Scientist: The binder covers a mostly helical surface of a WD-40 repeat-containing protein from Richelia sinica, where hydrophobic side chains lie among polar and charged ones.

The target sequence is MYENTGFFMTTYSATSDWQVNNSLSLHRLERAIAVAGQEFSLILACCNSIPKQQQITTLLTTSSTLDIQAVNLSPETTTLYTTINDLLGQTQPAALIINGLEAVVEINQLLLSTNFIRNEFPKRFHCPIVLWVNDEILTKLVWLAPDLKNWAATTIRFELPAIQPVCLGT

The starting design, an 82-residue minibinder, is ESLIVVQMKVVALFLRDQGFEVGDKLYKIAKRKNFTGKDFEEYYDLFEKAYFEIKRKKLVSDDIIKEMGKFYDELKEVRAAQ

In silico complex, binder last:
Amino acid sequence: MYENTGFFMTTYSATSDWQVNNSLSLHRLERAIAVAGQEFSLILACCNSIPKQQQITTLLTTSSTLDIQAVNLSPETTTLYTTINDLLGQTQPAALIINGLEAVVEINQLLLSTNFIRNEFPKRFHCPIVLWVNDEILTKLVWLAPDLKNWAATTIRFELPAIQPVCLGT
Amino acid sequence: ESLIVVQMKVVALFLRDQGFEVGDKLYKIAKRKNFTGKDFEEYYDLFEKAYFEIKRKKLVSDDIIKEMGKFYDELKEVRAAQ
């Protein structure tokens, strides 16, 4: 026997502008992954919250019918291409999601190396690669990896709420 | 550390990873503590020789030869400003 909750579908809390933006951004990201086929593309996803990046990454990897693999860069990573290639071995994911750029100690070296060998990516990887960035990394991409940055048609941005929670109970 | 020295490390490590012995030599120079203009000239001379040999013998892809050429031009600009 099924029971209705007696609950009207309309909630009191209207979706704020940042929540609407993030819903739209998530759909754009999902669509960009889904329509890429078996062709390389670079997708930049920008969010200044590492927990939010992880939340979205987990959602994509667990709720999609596509084989979406996440790669978490270690702080000592100096090359993106080699790191991904070594992790994948002979596997062929439908998409890759790269996390952890914020923790990389030698970020300038990583970005310069990626730009230097950028033309090797479409020869080796035949799927979309989503690169999680924050505003600082995005700025560094413009200066250190401009040719790589130009491959991304747009940057999909996720916003954070402007109002900070009051943290008095701790 | 200046961005040109970081790029010198990047290119050196790439060449080592491609199996070129000169890559390790270039990397050891670029990693030197208190990197000097003398270290730059040593790297420059060694890289120039390797670059033209790699280009002439087509030992890497045309895309990589193009990127090595851009880097060589950057090294020449730095050298001229010394």
């Amino acid at each position: 026997m099924y029971e209705n909750t007696g609950f009207f579908m309309t909630t009191y809390s209207a979706t704020s502008d940042w929540q609407v933006n993030n819903s739209l951004s998530l759909h754009r990201l999902e669509r960009a992954i889904a329509v890429a086929g078996q062709e390389f593309s670079l997708i930049l996803a920008c969010c200044n919250s590492i927990p939010k990046q992880q939340q979205i990454t987990t959602l994509l990897t667990t709720s999609s019918t596509l084989d979406i693999q996440a790669v978490n860069l270690s702080p000592e990573t100096t090359t993106l291409y080699t790191t991904i290639n070594d992790l994948l071995g002979q596997t062929q994911p439908a998409a890759l999601i790269i996390n952890g750029l914020e923790a990389v100690v030698e970020i300038n070296q990583l970005l310069l190396s990626t730009n230097f060998i950028r033309n090797e990516f479409p020869k080796r990887f035949h799927c979309p690669i989503v690169l999680w960035v924050n505003d600082e990394i995005l700025t560094k991409l413009v200066w250190l990896a401009p040719d790589l940055k130009n491959w991304a048609a747009t940057t999909i941005r996720f916003e954070l709420p402007a109002i900070q929670p009051v943290c008095l109970g701790t | 550390e200046s961005l040109i020295v970081v790029q010198m490390k990047v290119v050196a490590l790439f060449l080592r990873d491609q199996g070129f012995e000169v890559g390790d030599k270039l990397y050891k120079i670029a990693k030197r503590k208190n990197f000097t203009g003398k270290d730059f000239e040593e790297y420059y001379d060694l890289f120039e020789k390797a670059y033209f040999e790699i280009k002439r013998k087509k030992l890497v892809s045309d895309d990589i030869i193009k990127e090595m050429g851009k880097f060589y031009d950057e090294l020449k600009e730095v050298r001229a400003a010394q």

How do they meet?

Colleague: All structures and binding effects here are computed, not measured. The binder's first helix lays Val6, Val10, Val11 and Phe14 along the target stretch from Gln109 to Ile117. Its fourth helix brings Asp63, Ile64, Glu67 and Met68 against the stretch from Phe116 to Lys123.

Scientist: What happens when the binder carries phenylalanine 14 to leucine and aspartate 63 to serine?

Colleague: Predicted binding deteriorates sharply. Leu14 still touches target Phe116 and Ile117 and adds Ser113, while Ser63 trades a salt bridge with target Lys123 for a hydrogen bond to Glu120. Losing either the aromatic ring or the charge pair could be responsible.

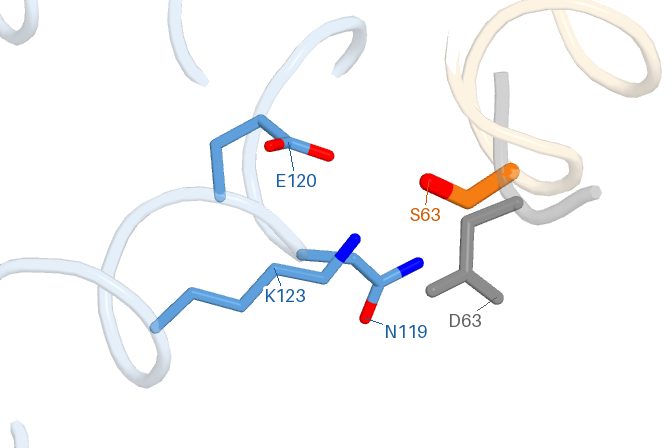
Aspartate 63 to serine, with the old side chain gray, the new one orange, and target Asn119, Glu120 and Lys123 blue. Only one of the repeated predictions is pictured each time, with dashes for its possible hydrogen bonds; only those that persist from model to model count as bonds in the text.

Scientist: Back on the starting design, does binding go down after leucine 13 to glutamate and lysine 66 to arginine?

Colleague: No, it is predicted to go up, and both substitutions carry forward. Leu13 in the first helix only grazes target Gln109, whereas Glu13 hydrogen-bonds to Gln109 and Thr78 and rests against Thr79. Binder position 66 has no lasting contact either way, so matching this polar patch is the likelier cause, though it is not isolated.

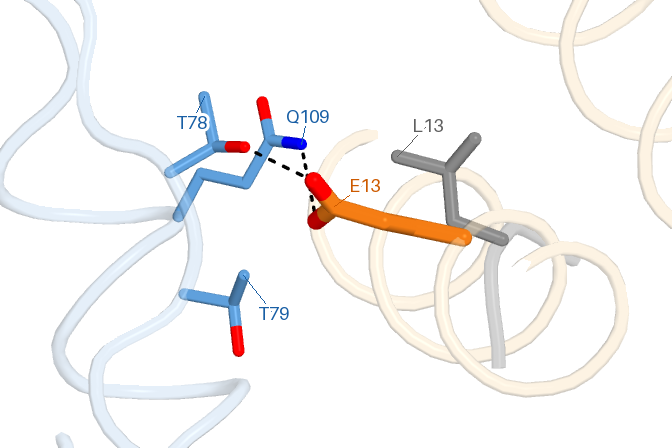
Leucine 13 to glutamate, beside target Thr78, Thr79 and Gln109.

Scientist: What is the expected effect of valine 11 to arginine, isoleucine 64 to aspartate and glutamate 67 to phenylalanine?

Colleague: They are expected to diminish binding greatly. All three original residues touch target Phe116, and Glu67 also pairs with target Arg118. The variant cannot be placed reliably, so I can only infer that charges suit the hydrophobic patch poorly and that the salt bridge is missed.

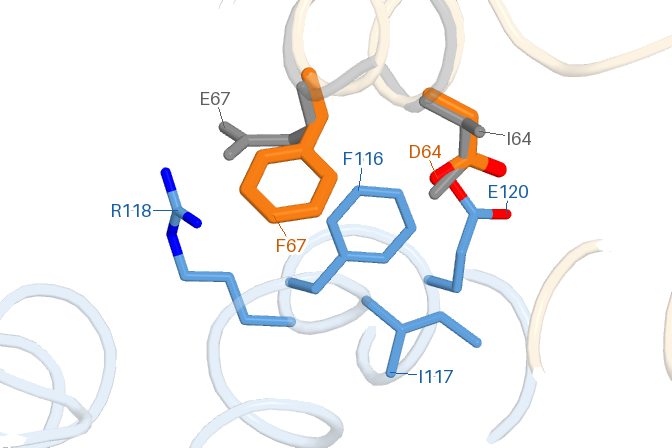
Glutamate 67 to phenylalanine and isoleucine 64 to aspartate, overlaid on the earlier pose near target Phe116, Ile117, Arg118 and Glu120.

Scientist: Are tyrosine 27 to glutamate, aspartate 63 to serine and valine 78 to leucine together affinity-enhancing or affinity-reducing?

Colleague: They are expected to be strongly reducing. In the best design so far, Tyr27 in the second helix hydrogen-bonds to target Gln109, Asp63 pairs with target Lys123, and binder Val78 makes no regular contact. Those polar links may be lost, but the new arrangement is uncertain.

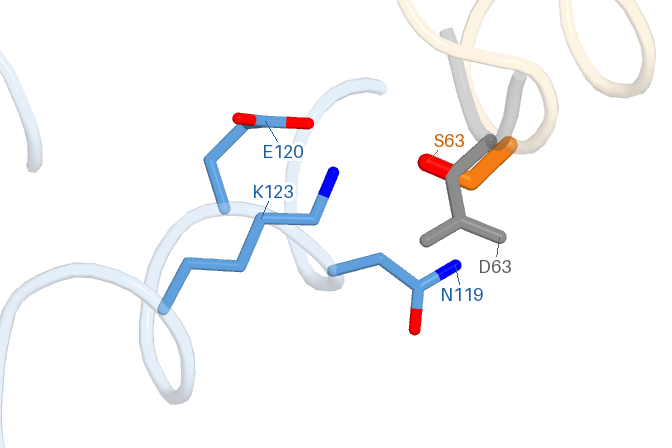
Aspartate 63 to serine, beside target Asn119, Glu120 and Lys123.

Scientist: Would a design with glutamate 13 to asparagine and aspartate 63 to leucine bind less well than the best so far?

Colleague: Yes, far less well by prediction, with no dependable placement. The shorter asparagine may not span target Thr78 and Gln109 as glutamate does, and leucine cannot form a salt bridge with target Lys123.

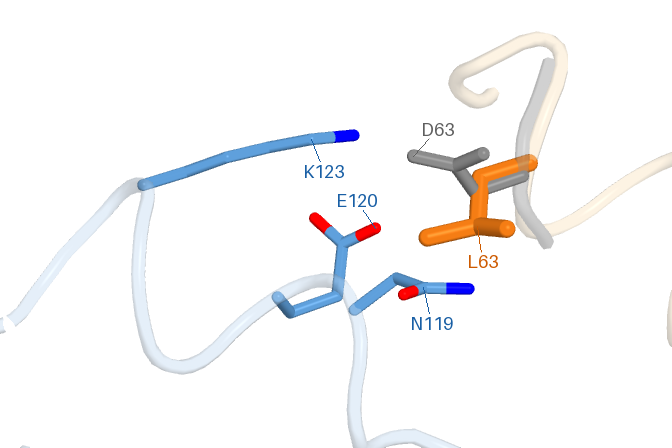
Aspartate 63 to leucine, overlaid on the earlier pose near target Asn119, Glu120 and Lys123.

Scientist: What happens with valine 10 to phenylalanine and glutamate 67 to tryptophan?

Colleague: Modelled binding deteriorates greatly. Binder Val10 nestles among target Gln109, Leu112, Ser113 and Phe116, where a ring may not fit, and tryptophan lacks the charge that pairs with target Arg118. Both explanations are inferences, since the variant's position is unresolved.

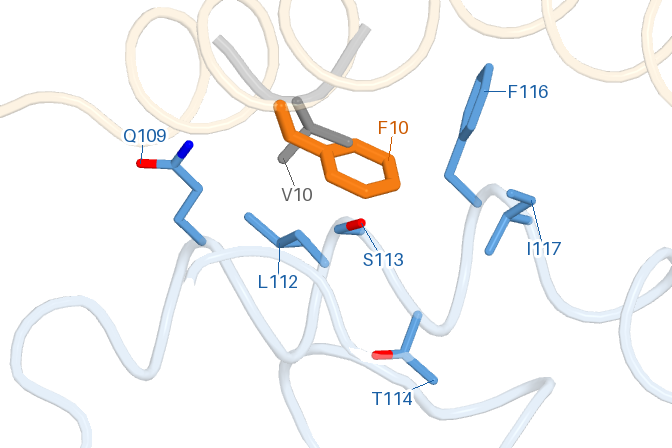
Valine 10 to phenylalanine, overlaid on the earlier pose near target Gln109, Leu112, Ser113 and Phe116.

Scientist: Does binding fall after lysine 9 to tyrosine and isoleucine 64 to histidine?

Colleague: Yes, the predicted fall is large. Ile64 sits against target Phe116, Ile117 and Glu120, but the more polar His64 only brushes Glu120, and Tyr9 loses lysine's faint touch on target Gln109. The binder shifts, and its Glu13 leaves target Thr78 and Thr79. Poorer hydrophobic packing may unsettle the whole interface.

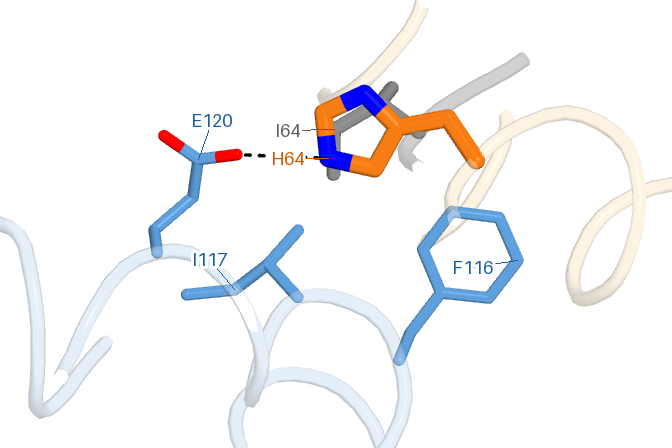
Isoleucine 64 to histidine, beside target Phe116, Ile117 and Glu120.

Scientist: What should I expect from lysine 9 to serine, valine 11 to tryptophan and aspartate 63 to histidine?

Colleague: Expect greatly diminished binding. No trustworthy complex emerges. Binder Lys9 has little contact to lose, but tryptophan may crowd target Phe116 where valine fits, and histidine removes the negative charge facing target Lys123.

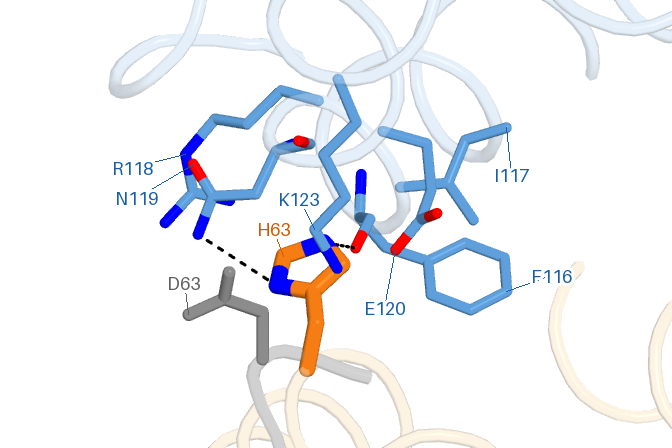
Aspartate 63 to histidine, with target residues including Asn119, Glu120 and Lys123.

Scientist: Would lysine 9 to asparagine with aspartate 17 to threonine enhance or reduce affinity?

Colleague: The pair is expected to reduce it severely. Asp17 in the first helix hydrogen-bonds to target Thr82. Threonine branches close to the backbone and may miss that bond or strain the helix, though without a reliable structure the cause stays open.

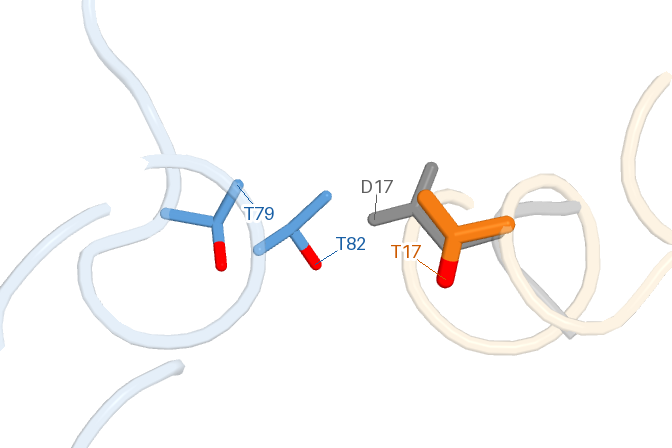
Aspartate 17 to threonine, overlaid on the earlier pose near target Thr79 and Thr82.

Scientist: Would a design with valine 6 to leucine and glutamate 13 to glutamine bind less well?

Colleague: No, it is predicted to bind about as well, and neither substitution is kept. Leu6 retains target Gln109 and Leu112 and adds Asn108, while binder Tyr27 loses its hydrogen bond and Val10 its contact with target Phe116. Gln13 preserves glutamate's contacts, suggesting that reach and hydrogen bonding matter more there than charge.

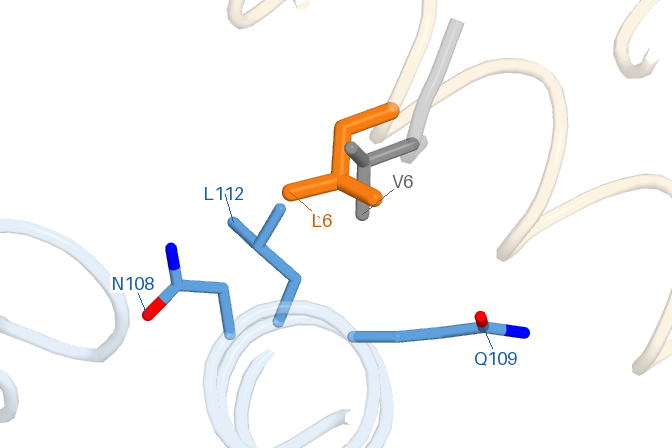
Valine 6 to leucine, beside target Asn108, Gln109 and Leu112.

Scientist: What happens when the binder carries lysine 9 to asparagine and tyrosine 27 to asparagine?

Colleague: Predicted binding deteriorates. Asn9 gains a hydrogen bond to target Gln109, but the short Asn27 loses the one tyrosine makes. Binder Glu13 also lets go of target Thr78 and Thr79, so the new bond apparently fails to cover the losses.

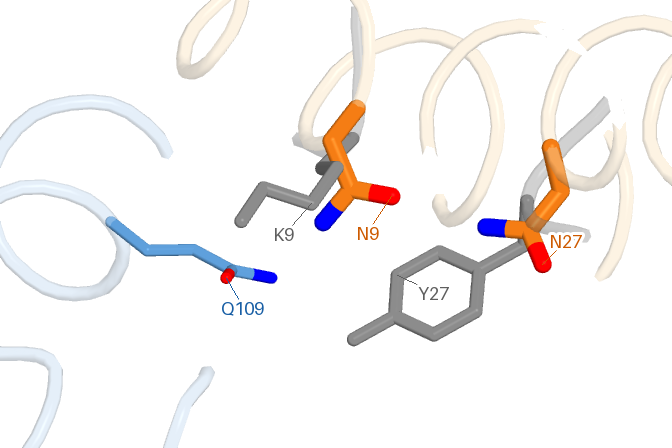
Lysine 9 to asparagine and tyrosine 27 to asparagine, beside target Gln109.

Scientist: Does binding go down after phenylalanine 14 to tyrosine, tyrosine 43 to phenylalanine and aspartate 62 to glycine?

Colleague: No, computed binding goes up, making this the best design so far, with all three carried forward. Tyr14 keeps a ring against target Phe116 and Ile117, and binder Lys9 now settles against target Gln109. Binder positions 43 and 62, in the third and fourth helices, have no persistent target contact before or after. The contacts do not clearly explain the gain.

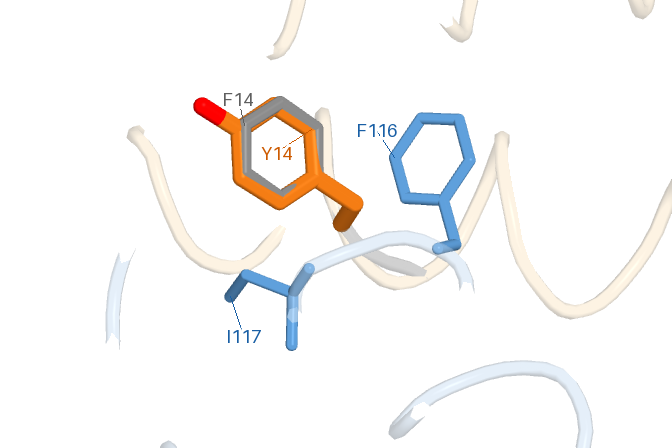
Phenylalanine 14 to tyrosine, beside target Phe116 and Ile117.

Scientist: What is the expected effect of glutamate 13 to leucine, tyrosine 14 to leucine and methionine 68 to phenylalanine?

Colleague: They are expected to diminish binding greatly. Leu13 cannot make glutamate's hydrogen bonds to target Thr78 and Gln109, and binder Tyr27 loses its bond too. Leu14 and Phe68 keep their predecessors' hydrophobic partners, so the polar losses are a plausible cause, although the packing may also fit less well.

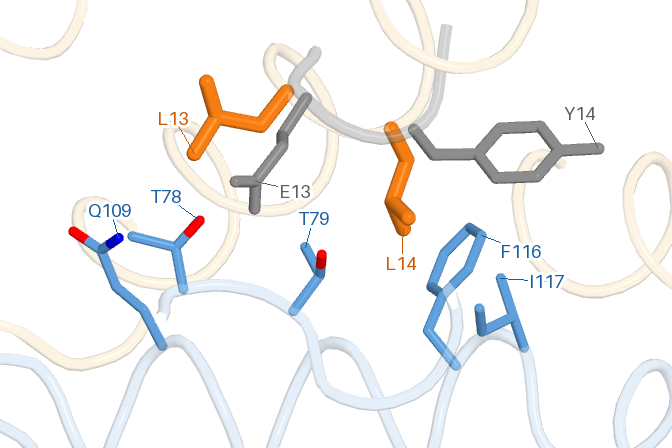
Tyrosine 14 to leucine and glutamate 13 to leucine, beside target Thr78, Thr79, Gln109, Phe116 and Ile117.

Scientist: Are valine 6 to serine, aspartate 17 to serine and glutamate 67 to tryptophan enhancing or reducing?

Colleague: They are expected to reduce affinity sharply. The original residues supply packing against target Leu112, a hydrogen bond to Thr82 and a salt bridge with Arg118, respectively. The substitutions may weaken all these sites at once, but the resulting geometry is unclear.

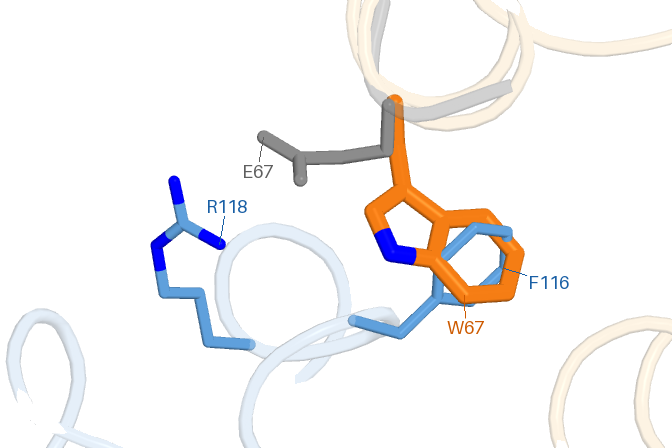
Glutamate 67 to tryptophan, overlaid on the earlier pose near target Phe116 and Arg118.

Scientist: Would a design with leucine 3 to isoleucine, glutamate 13 to aspartate and glutamate 67 to tyrosine bind less well?

Colleague: Yes, it is predicted to bind much less well, with no settled orientation. Isoleucine reshapes the side chain touching target Leu144, aspartate keeps the charge but may fall short of target Thr78 and Gln109, and tyrosine gives up the charge facing target Arg118. Their effects cannot be separated.

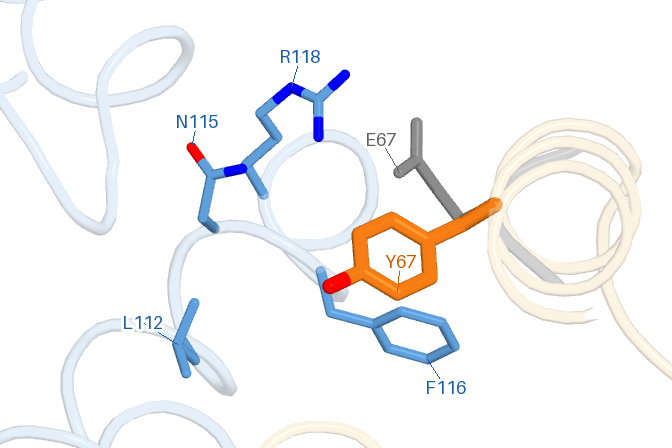
Glutamate 67 to tyrosine, overlaid on the earlier pose near target Leu112, Asn115, Phe116 and Arg118.

Scientist: What happens with valine 10 to alanine and glutamate 53 to aspartate?

Colleague: Modelled binding deteriorates. Ala10 still touches target Leu112 and Ser113 but no longer reaches Gln109 or Phe116. Position 53, in the binder's third helix, has no stable target contact with either residue, so an underfilled interface is the likelier explanation.

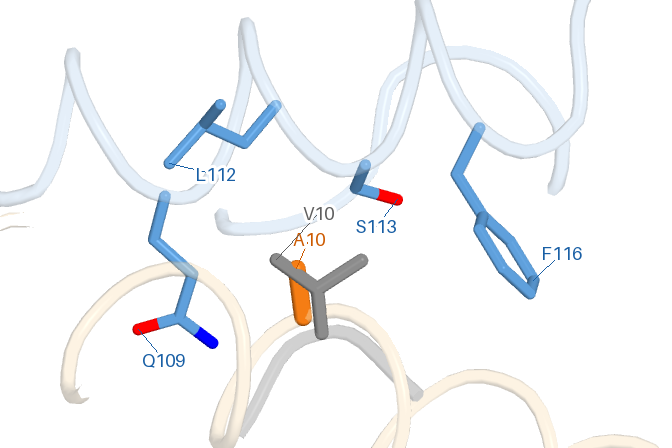
Valine 10 to alanine, beside target Gln109, Leu112, Ser113 and Phe116.

Scientist: Which design is best overall?

Colleague: The one combining leucine 13 to glutamate, phenylalanine 14 to tyrosine, tyrosine 43 to phenylalanine, aspartate 62 to glycine and lysine 66 to arginine. It is predicted to bind far better than the start, with a confidently modelled interface.

Its sequence is ESLIVVQMKVVAEYLRDQGFEVGDKLYKIAKRKNFTGKDFEEFYDLFEKAYFEIKRKKLVSGDIIREMGKFYDELKEVRAAQ

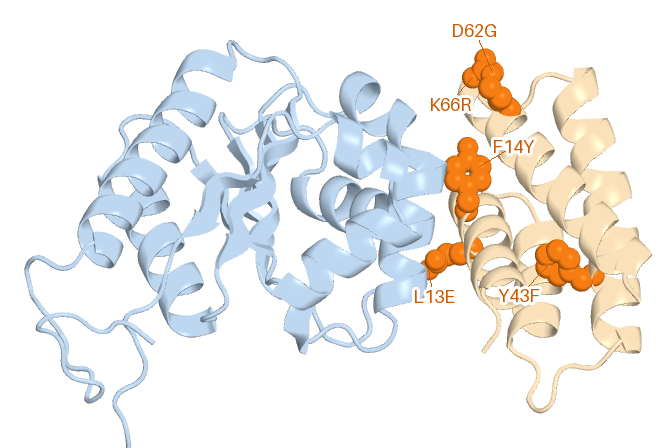
The whole final complex, with the target pale blue, the binder pale orange and side chains that differ from the start as orange spheres.

Scientist: What does this target want from a binder?

Colleague: The predictions favor a hydrophobic center over target Leu112, Phe116 and Ile117. On the binder, that means valine or leucine at 6, compact valines at 10 and 11, an aromatic ring at 14, and nonpolar Ile64 and Met68. Around it, they favor a long hydrogen-bonding side chain, glutamate or glutamine, at 13 for target Thr78 and Gln109. Binder Asp17 and Tyr27 serve target Thr82 and Gln109, while the acidic Asp63 and Glu67 meet target Lys123 and Arg118.

Because the substitutions come in groups, each rule is tentative. Still, the predictions argue against putting charge or much extra bulk in the hydrophobic center, shrinking binder Val10, making position 13 shorter or nonpolar, or giving up either salt bridge.